# A nanobody against a putative bacterial exonuclease

The site on this putative bacterial exonuclease posed a problem of mixed chemistry. Exposed hydrophobic side chains lay near an acidic cluster and an arginine-bearing loop, so a binder had to cover nonpolar surface while accommodating charges of both signs.

Target sequence: MTVITGHAVAIDFETANEARTSACSIGVAWIENGRVTATEEHLIRPRELRFNSFNSAIHGIRAEDVAGAPEFPEVWAALRERVQGRLILAHNAAFDLSVLRHTLTDYGLDWPACDYLCTVVLARRAWPTLTGHRLNHLADFLGIALDHHRAGSDAEACGRIALAATQEMGLRGFGEIEGTGISLGRIAPGGYSPCKGGKGRGKAPPRRPRVVA

Starting nanobody: QVQLVESGGGLVQPGGSLRLSCVASGFIFSNDEFAVMGWFRQAPGKEREGLSRIEGGSSGSTSYSDSVKGRFTISRDNAKNTVYLQMNSLKPEDTAVYYCARGRSYSSGGFVDVYWGQGTQVTVSS

Folding the sequences together gives this model.
């Protein structure tokens, strides 16, 4: 058992509706030296207070819950300096990074400069025979408590899943992930590139996954 | 293009049963581990209420709101790309337009890429 070096931050957005600018909550879990060291949860007032019933039924947040909350620029100002330069973790990061990019752009704010990693991609590499890689399935498989409808709990679970996956793969830290064939994503002012699972390194025999969807 | 078509609504007496169907096209529900389909209802003058959800892919995990737990059952037929809602012990308070929806969910957070059916009327009265 080795200490995982470096810093990371796991994030999870809840959205009010289908728009990528409709974040109504963000959960944040800070990871240092192989441990989740802190968790935060912030309600966000979206610019448009329109909540569709599908989203509210899942996360329990309604317009009245966020009517008095700060808008995203104030929430982001409290996080930005600590996020800058860290590896961002998110479960299906394309979604959370799209929410982040569109919301920052809507307010005329710069994007942070970070690498990012999709924990779905990572978990599929670590446990290719599992039938499901949703956050709740992985949390259950790993014995991680998950408090439904809480962005902070989801971000923490995301971070703990990433640490467990790194351990399962025999890596000493997140810095070794690209050596496995996974391409980290990148967000920076003026640029964005996706996180990819990568193909094998051209020499491995084909795997026979039992339950790959 | 994702499309959802509900059927099976109608008039029924209190205590009766109905089975709603939602035929999906434009995606294969059993192949998308992050897809979620659900049933919702909206009575006149009320907000749309989530009733039940079922996961895609090979999981098939279900959940229910307290208002229908024990009376309603969600299920799926993967060969027909169809989700059902079996409604038993119907009450006048269940009168509403019932909607099928599909979204994608990666965490306990909100859904994205949500598509709604056009709805089917259920009326429970003597």
């Amino acid at each position: 058992m080795t200490v995982i070096t470096g810093h990371a931050v796991a994030i999870d957005f809840e959205t009010a509706n289908e728009a990528r600018t409709s974040a109504c909550s963000i959960g944040v879990a800070w990871i240092e030296n192989g441990r989740v060291t802190a968790t935060e949860e912030h309600l966000i007032r979206p610019r448009e207070l329109r909540f569709n019933s599908f989203n509210s039924a899942i996360h329990g947040i309604r317009a009245e819950d966020v009517a008095g909350a700060p808008e995203f620029p104030e929430v982001w100002a409290a996080l930005r300096e600590r996020v800058q330069g860290r590896l961002i973790l998110a479960h299906n990061a394309a979604f959370d990074l799209s929410v982040l990019r569109h919301t920052l752009t809507d307010y005329g704010l710069d994007w942070p400069a970070c690498d990012y990693l999709c924990t779905v991609v990572l978990a599929r590499r670590a446990w290719p025979t599992l039938t499901g890689h949703r956050l709740n399935h992985l949390a259950d498989f790993l014995g991680i408590a998950l408090d439904h409808h809480r962005a902070g709990s989801d971000a923490e679970a995301c971070g703990r899943i990433a640490l467990a996956a790194t351990q399962e793969m025999g890596l000493r830290g997140f810095g070794e992930i690209e050596g496995t064939g996974i391409s980290l994503g990148r967000i920076a002012p003026g640029g964005y590139s996706p996180c990819k699972g990568g193909k094998g390194r051209g020499k491995a025999p084909p795997r026979r996954p039992r339950v790959v969807a | 293009q994702v499309q959802l078509v509900e059927s099976g609504g109608g008039l029924v007496q209190p205590g009766g049963s109905l089975r709603l169907s939602c035929v999906a096209s434009g995606f294969i529900f059993s192949n998308d581990e992050f897809a979620v389909m659900g049933w919702f209802r909206q009575a006149p003058g009320k907000e749309r209420e989530g009733l039940s959800r079922i996961e895609g892919g090979s999981s098939g995990s279900t959940s229910y709101s307290d208002s229908v737990k024990g009376r309603f059952t969600i299920s799926r037929d993967n060969a027909k790309n169809t989700v059902y809602l079996q409604m038993n012990s119907l009450k006048p308070e269940d009168t509403a337009v019932y909607y099928c929806a599909r979204g994608r969910s990666y965490s306990s957070g909100g859904f994205v890429d949500v598509y709604w059916g056009q709805g089917t009327q259920v009326t429970v009265s003597s």

Numbering is sequential along each chain and follows no antibody scheme. All structures were computer models, and all binding effects were predicted from them rather than measured.

Initially, the binder's CDR1 lay against target H133 and R134, while CDR3 reached target D12, E14 and D154. Framework and CDR3 side chains surrounded target F54. Each round applied replacements to the best design so far and was compared with it.

Round 1. On a quick pass, F34Y in CDR1 seemed to hurt predicted binding. The phenylalanine had rested against target V120, H133 and R134, with a backbone hydrogen bond to R134, whereas tyrosine only grazed R134. The salt bridge from binder E33 to target R124 also disappeared. The added hydroxyl probably fitted poorly, and phenylalanine stayed.

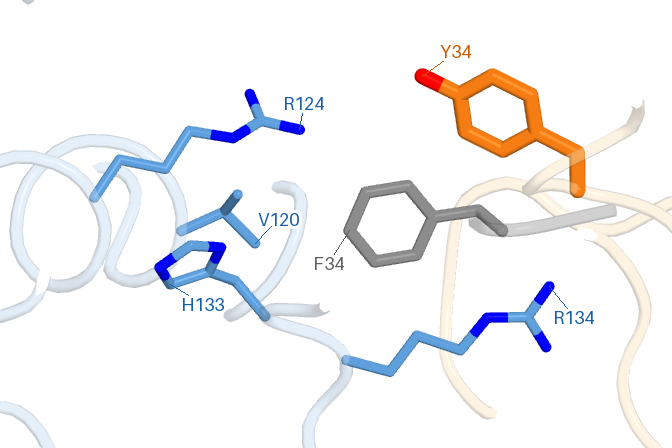
F34Y, with the old side chain in gray, the new in orange, and target V120, R124, H133 and R134 in blue. Dashes in these pictures mark polar contacts in a single prediction; the discussion ignores those that don't recur across predictions.

Round 2. R53H in CDR2 was evaluated for its effect on binding, and the prediction was favorable. Histidine gave up arginine's hydrogen bond to the backbone of target A57 but stayed against I58. Binder V36 now met target F54, and binder F111 met target N55, suggesting that the shorter side chain let its neighbors settle closer. The replacement was kept.

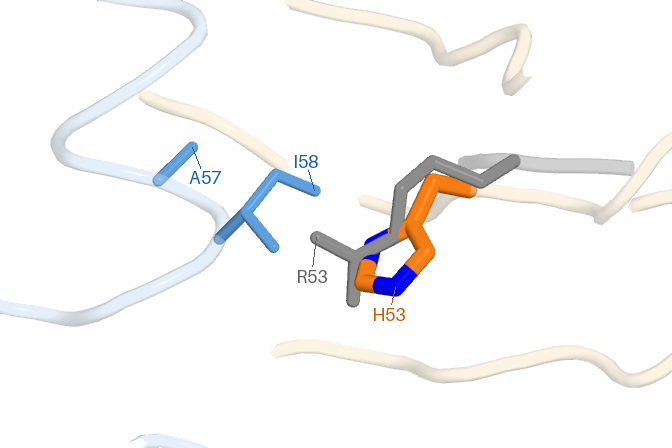
R53H beside target A57 and I58.

Round 3. In essence, G110H in CDR3 pushed predicted binding downward. Histidine leaned on target F95, which glycine had only skimmed, but binder S108 lost its hydrogen bonds to target D12 and E14. Despite added contacts with target L135, making room for a side chain apparently cost the loop too much. Glycine remained.

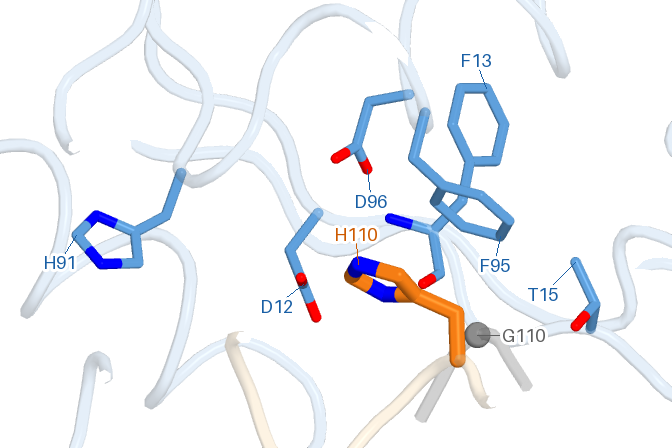
G110H among target D12, F13, T15, H91, F95 and D96.

Round 4. The model indicated that V114A in CDR3 weakened the interface. Valine had helped cover target F54, whereas alanine merely brushed target E18. Binder A101 also lost touch with F54, so poorer burial of that ring was a plausible cause. The replacement was dropped.

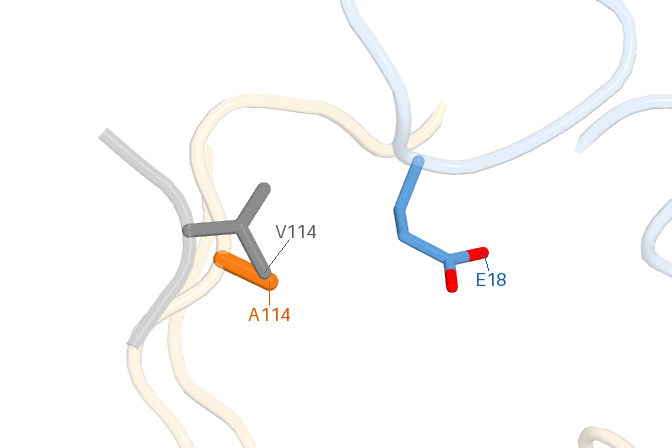
V114A near target E18, with the old binder laid onto the new pose.

Round 5. At first look, V36I/G109S appeared to help predicted binding. In CDR1, isoleucine retained target F54 and extended to I58. In CDR3, serine exchanged glycine's backbone hydrogen bonds with target E14 and T15 for a hydrogen bond to D12 and close contact with E14. Either the extra nonpolar surface or the new hydroxyl could have been responsible, and both were carried forward.

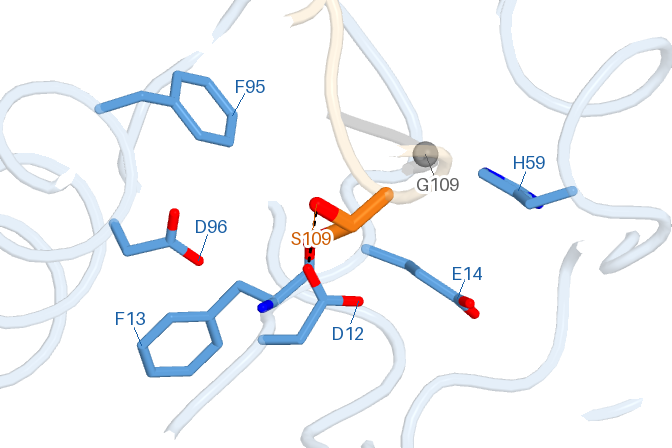
G109S with target D12, F13, E14, H59, F95 and D96.

Round 6. When E55Y/F111M was evaluated, the predicted effect was about neutral. Tyrosine in CDR2 still lay against target R134 but lacked glutamate's salt bridge to it and hydrogen bond to N136. Methionine in CDR3 held target F54 and I58 but left N55. The salt bridge thus seemed dispensable here, although one replacement may have offset the other. Neither was adopted.

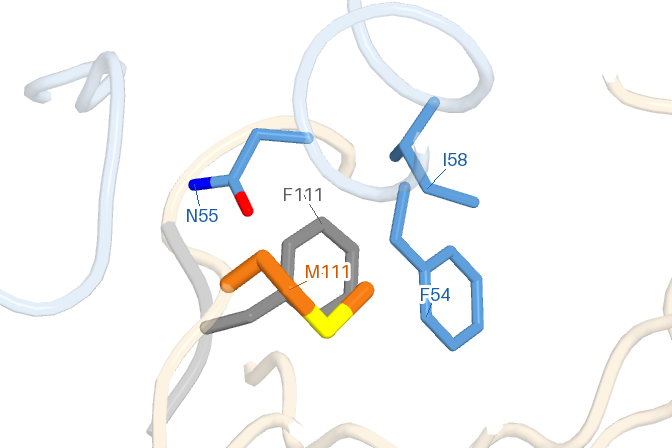
F111M beside target F54, N55 and I58.

Round 7. Put simply, E55K drove predicted binding sharply downward. Lysine stayed against target R134 without glutamate's polar bonds, and binder F34 left target V120. Tyrosine had shed the same bonds in a neutral pair, so the likelier explanation was repulsion between lysine and the arginine. Glutamate was retained.

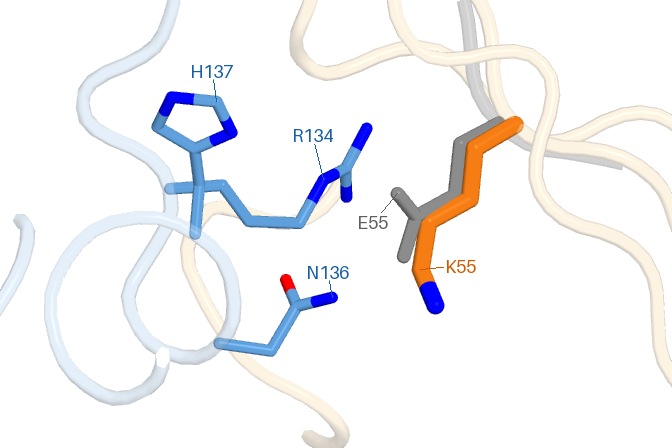
E55K with target R134, N136 and H137.

Round 8. According to the model, V114L weakened the interface. Leucine touched target F54 as valine had, while binder S58 lost a hydrogen bond to target T131. The local contacts did not explain the result, though with alanine also disfavored, valine's size or branching may have suited the loop. It stayed.

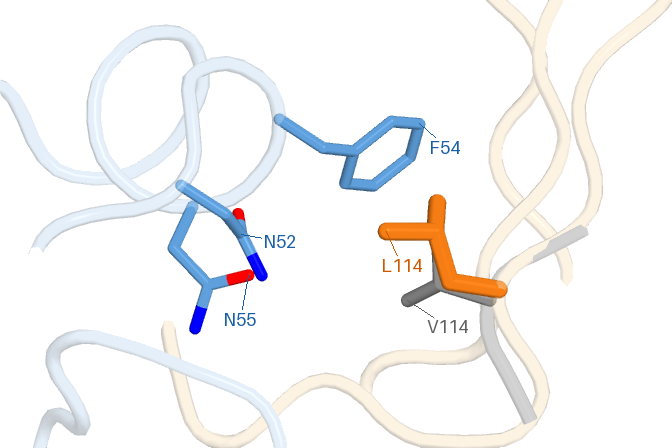
V114L near target N52, F54 and N55.

Round 9. A quick assessment predicted S105N in CDR3 to be roughly binding-neutral. Serine had no persistent target contact in this design, and asparagine only skirted target N92, R134 and H149. Little was gained or lost by exchanging small polar groups, and serine was left in place.

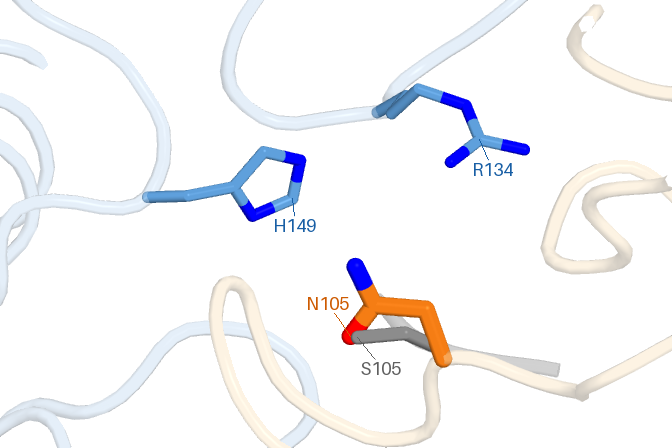
S105N near target R134 and H149.

Round 10. E33W/G110K was assessed, and the prediction was unfavorable. Tryptophan spread over target T131, G132 and H137 but forfeited the salt bridge to R124. Lysine paired with target D12 and D96 and lay along F13 and F95, while binder I36 left target F54. The new charge pairs evidently did not offset the costs, which could not be assigned to either replacement alone. Both were discarded.

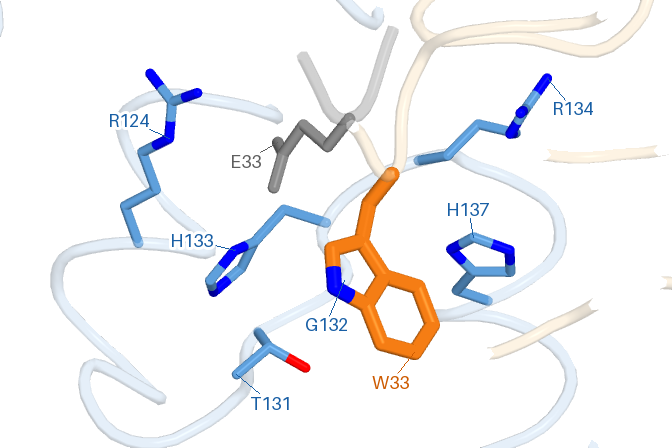
E33W with target R124, T131, G132, H133, R134 and H137.

Round 11. Overall, F111L moved predicted binding upward. Leucine kept target F54 and N55 while releasing I58. Binder Y106 gained contact with target V120 and a backbone hydrogen bond with L135, and binder I36 reached target R134, although some other contacts lapsed. A smaller hydrophobic residue may have let CDR3 seat better. It was carried forward.

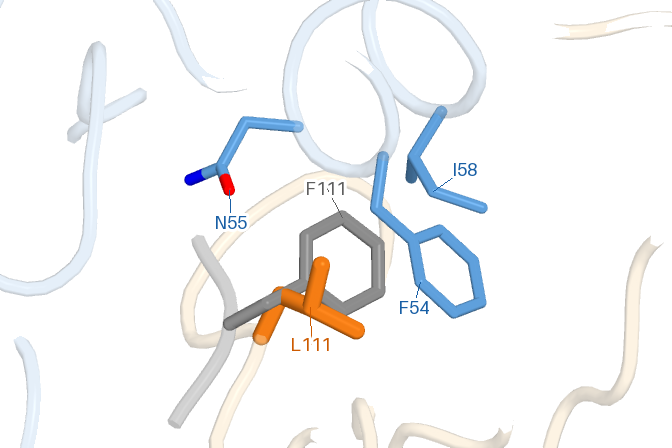
F111L beside target F54, N55 and I58.

Round 12. In the model, Y106D in CDR3 greatly weakened the interface. Tyrosine had lain against target N92 and V120, its backbone bonded to that of L135. Aspartate made only glancing contacts, and binder S107 and S109 lost their holds on target L135 and D12, respectively. A short carboxylate near the acidic cluster plausibly unsettled this whole stretch. It was rejected.

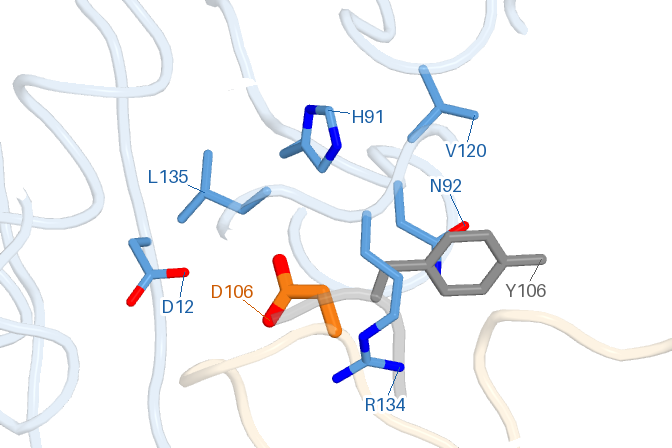
Y106D among target D12, H91, N92, V120, R134 and L135.

Round 13. On a brief pass, Y106R seemed to hurt predicted binding. Arginine preserved the contact with target N92 and the backbone bond to L135, but missed V120, which binder F34 touched instead. Its long side chain apparently replaced more of the ring's function than aspartate had, though not all. Tyrosine stayed.

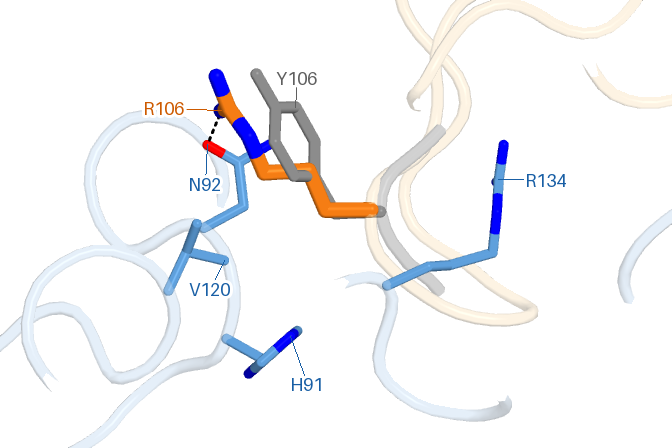
Y106R with target H91, N92, V120 and R134.

Round 14. E33D/I36V was evaluated, and the computed verdict was unfavorable. Aspartate lost the salt bridge to target R124 and the hydrogen bond to the H133 backbone. Valine retained target F54 but fell short of I58 and R134. Each side chain was a carbon smaller, suggesting that reach mattered at one or both positions. The pair was dropped.

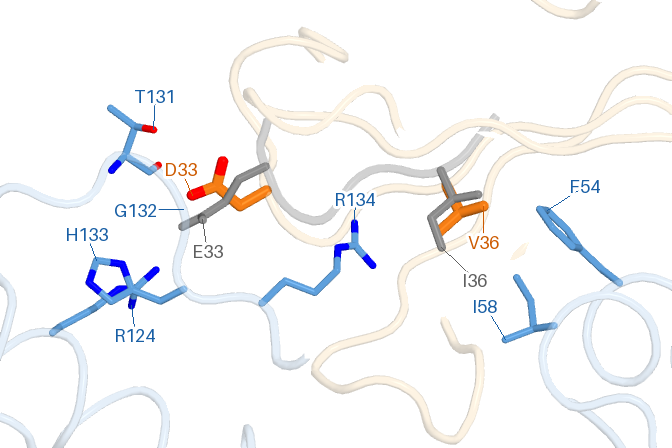
E33D/I36V with target F54, I58, R124, G132, H133 and R134.

Round 15. In short, S108Y in CDR3 pushed predicted binding upward. Serine had hydrogen-bonded to target E14 and D154, whereas tyrosine lay against I58, R134 and N136. Binder S109 gained a backbone bond with target T15, and binder L111 regained target I58 as binder I36 and H53 withdrew from it. Spanning the hydrophobic patch and the arginine loop probably outweighed the lost bonds. The replacement was kept.

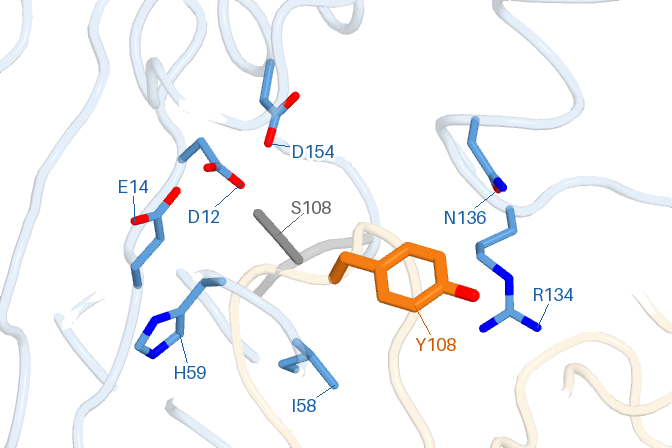
S108Y among target D12, E14, I58, R134, N136 and D154.

Round 16. The model suggested that G56A in CDR2 weakened the interface. Both residues scarcely reached target R134, so direct contacts offered no explanation. Binder Y108 shifted from target R134 toward H148, and binder S109 lost its backbone bond with target T15, hinting at an indirect effect. Glycine remained.

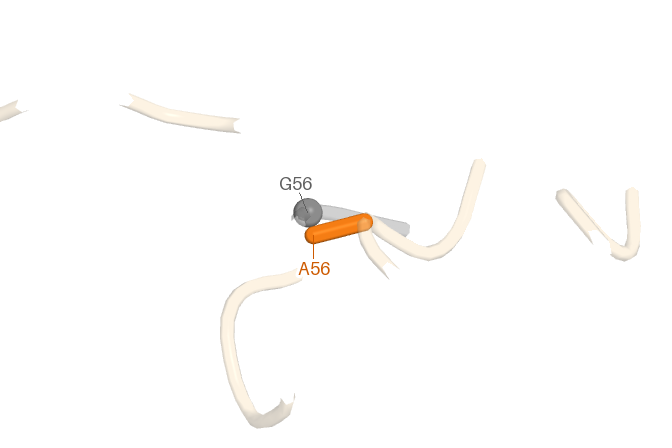
G56A, with no target residue close enough to be drawn.

Round 17. On a quick reading, G110L appeared to hurt predicted binding severely. Leucine pressed against target T15 and F95, which glycine had hardly touched, but the backbone bond between binder S109 and target T15 disappeared. As with histidine, added bulk probably distorted the loop at a cost that new contacts could not repay. It was rejected.

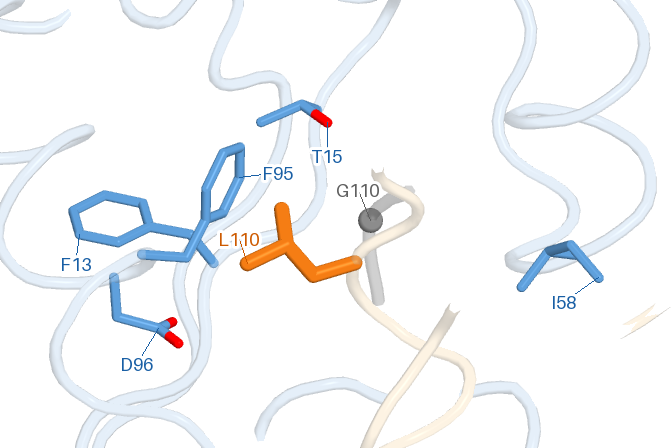
G110L with target F13, T15, I58, F95 and D96.

The best design overall came from round 15. It carried V36I/R53H/S108Y/G109S/F111L, had a confidently modelled interface, and was predicted to bind far better than the start.

Final nanobody: QVQLVESGGGLVQPGGSLRLSCVASGFIFSNDEFAIMGWFRQAPGKEREGLSHIEGGSSGSTSYSDSVKGRFTISRDNAKNTVYLQMNSLKPEDTAVYYCARGRSYSYSGLVDVYWGQGTQVTVSS

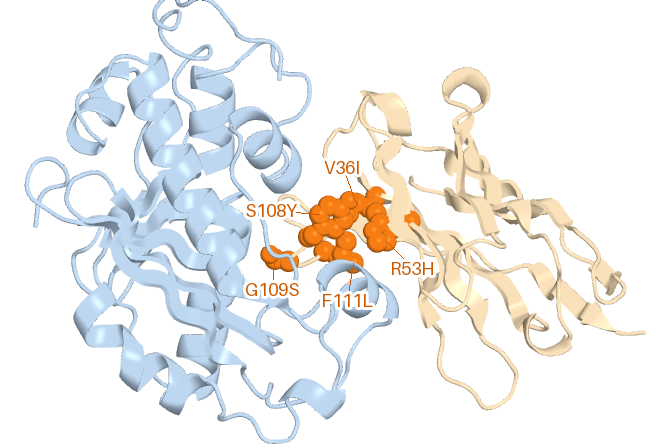
The final complex, with the target in pale blue, the binder in pale orange, and side chains that differ from the start as orange spheres.

The predictions favored a binder that covered target F54 with well-fitted nonpolar side chains, supplied by I36, F40, A101, L111 and W116, and that had histidine rather than arginine at position 53. Target R134 was held by backbone hydrogen bonds from binder residues 33 to 35, while binder glutamates 33 and 55 paired with target R124 and R134, respectively. In CDR3, tyrosine was favored at 106, beside target N92, and at 108, between target I58 and R134. Binder serines 107 and 109 offered hydroxyls to target D12, and binder V112 covered target F95.

On the binder, the predictions disfavored a positive charge at 55, aspartate or arginine at 106, an added hydroxyl at 34, and alanine or leucine in place of V114. They also favored leaving glycine at 56 and especially at 110, where larger residues added contacts yet lowered expected binding.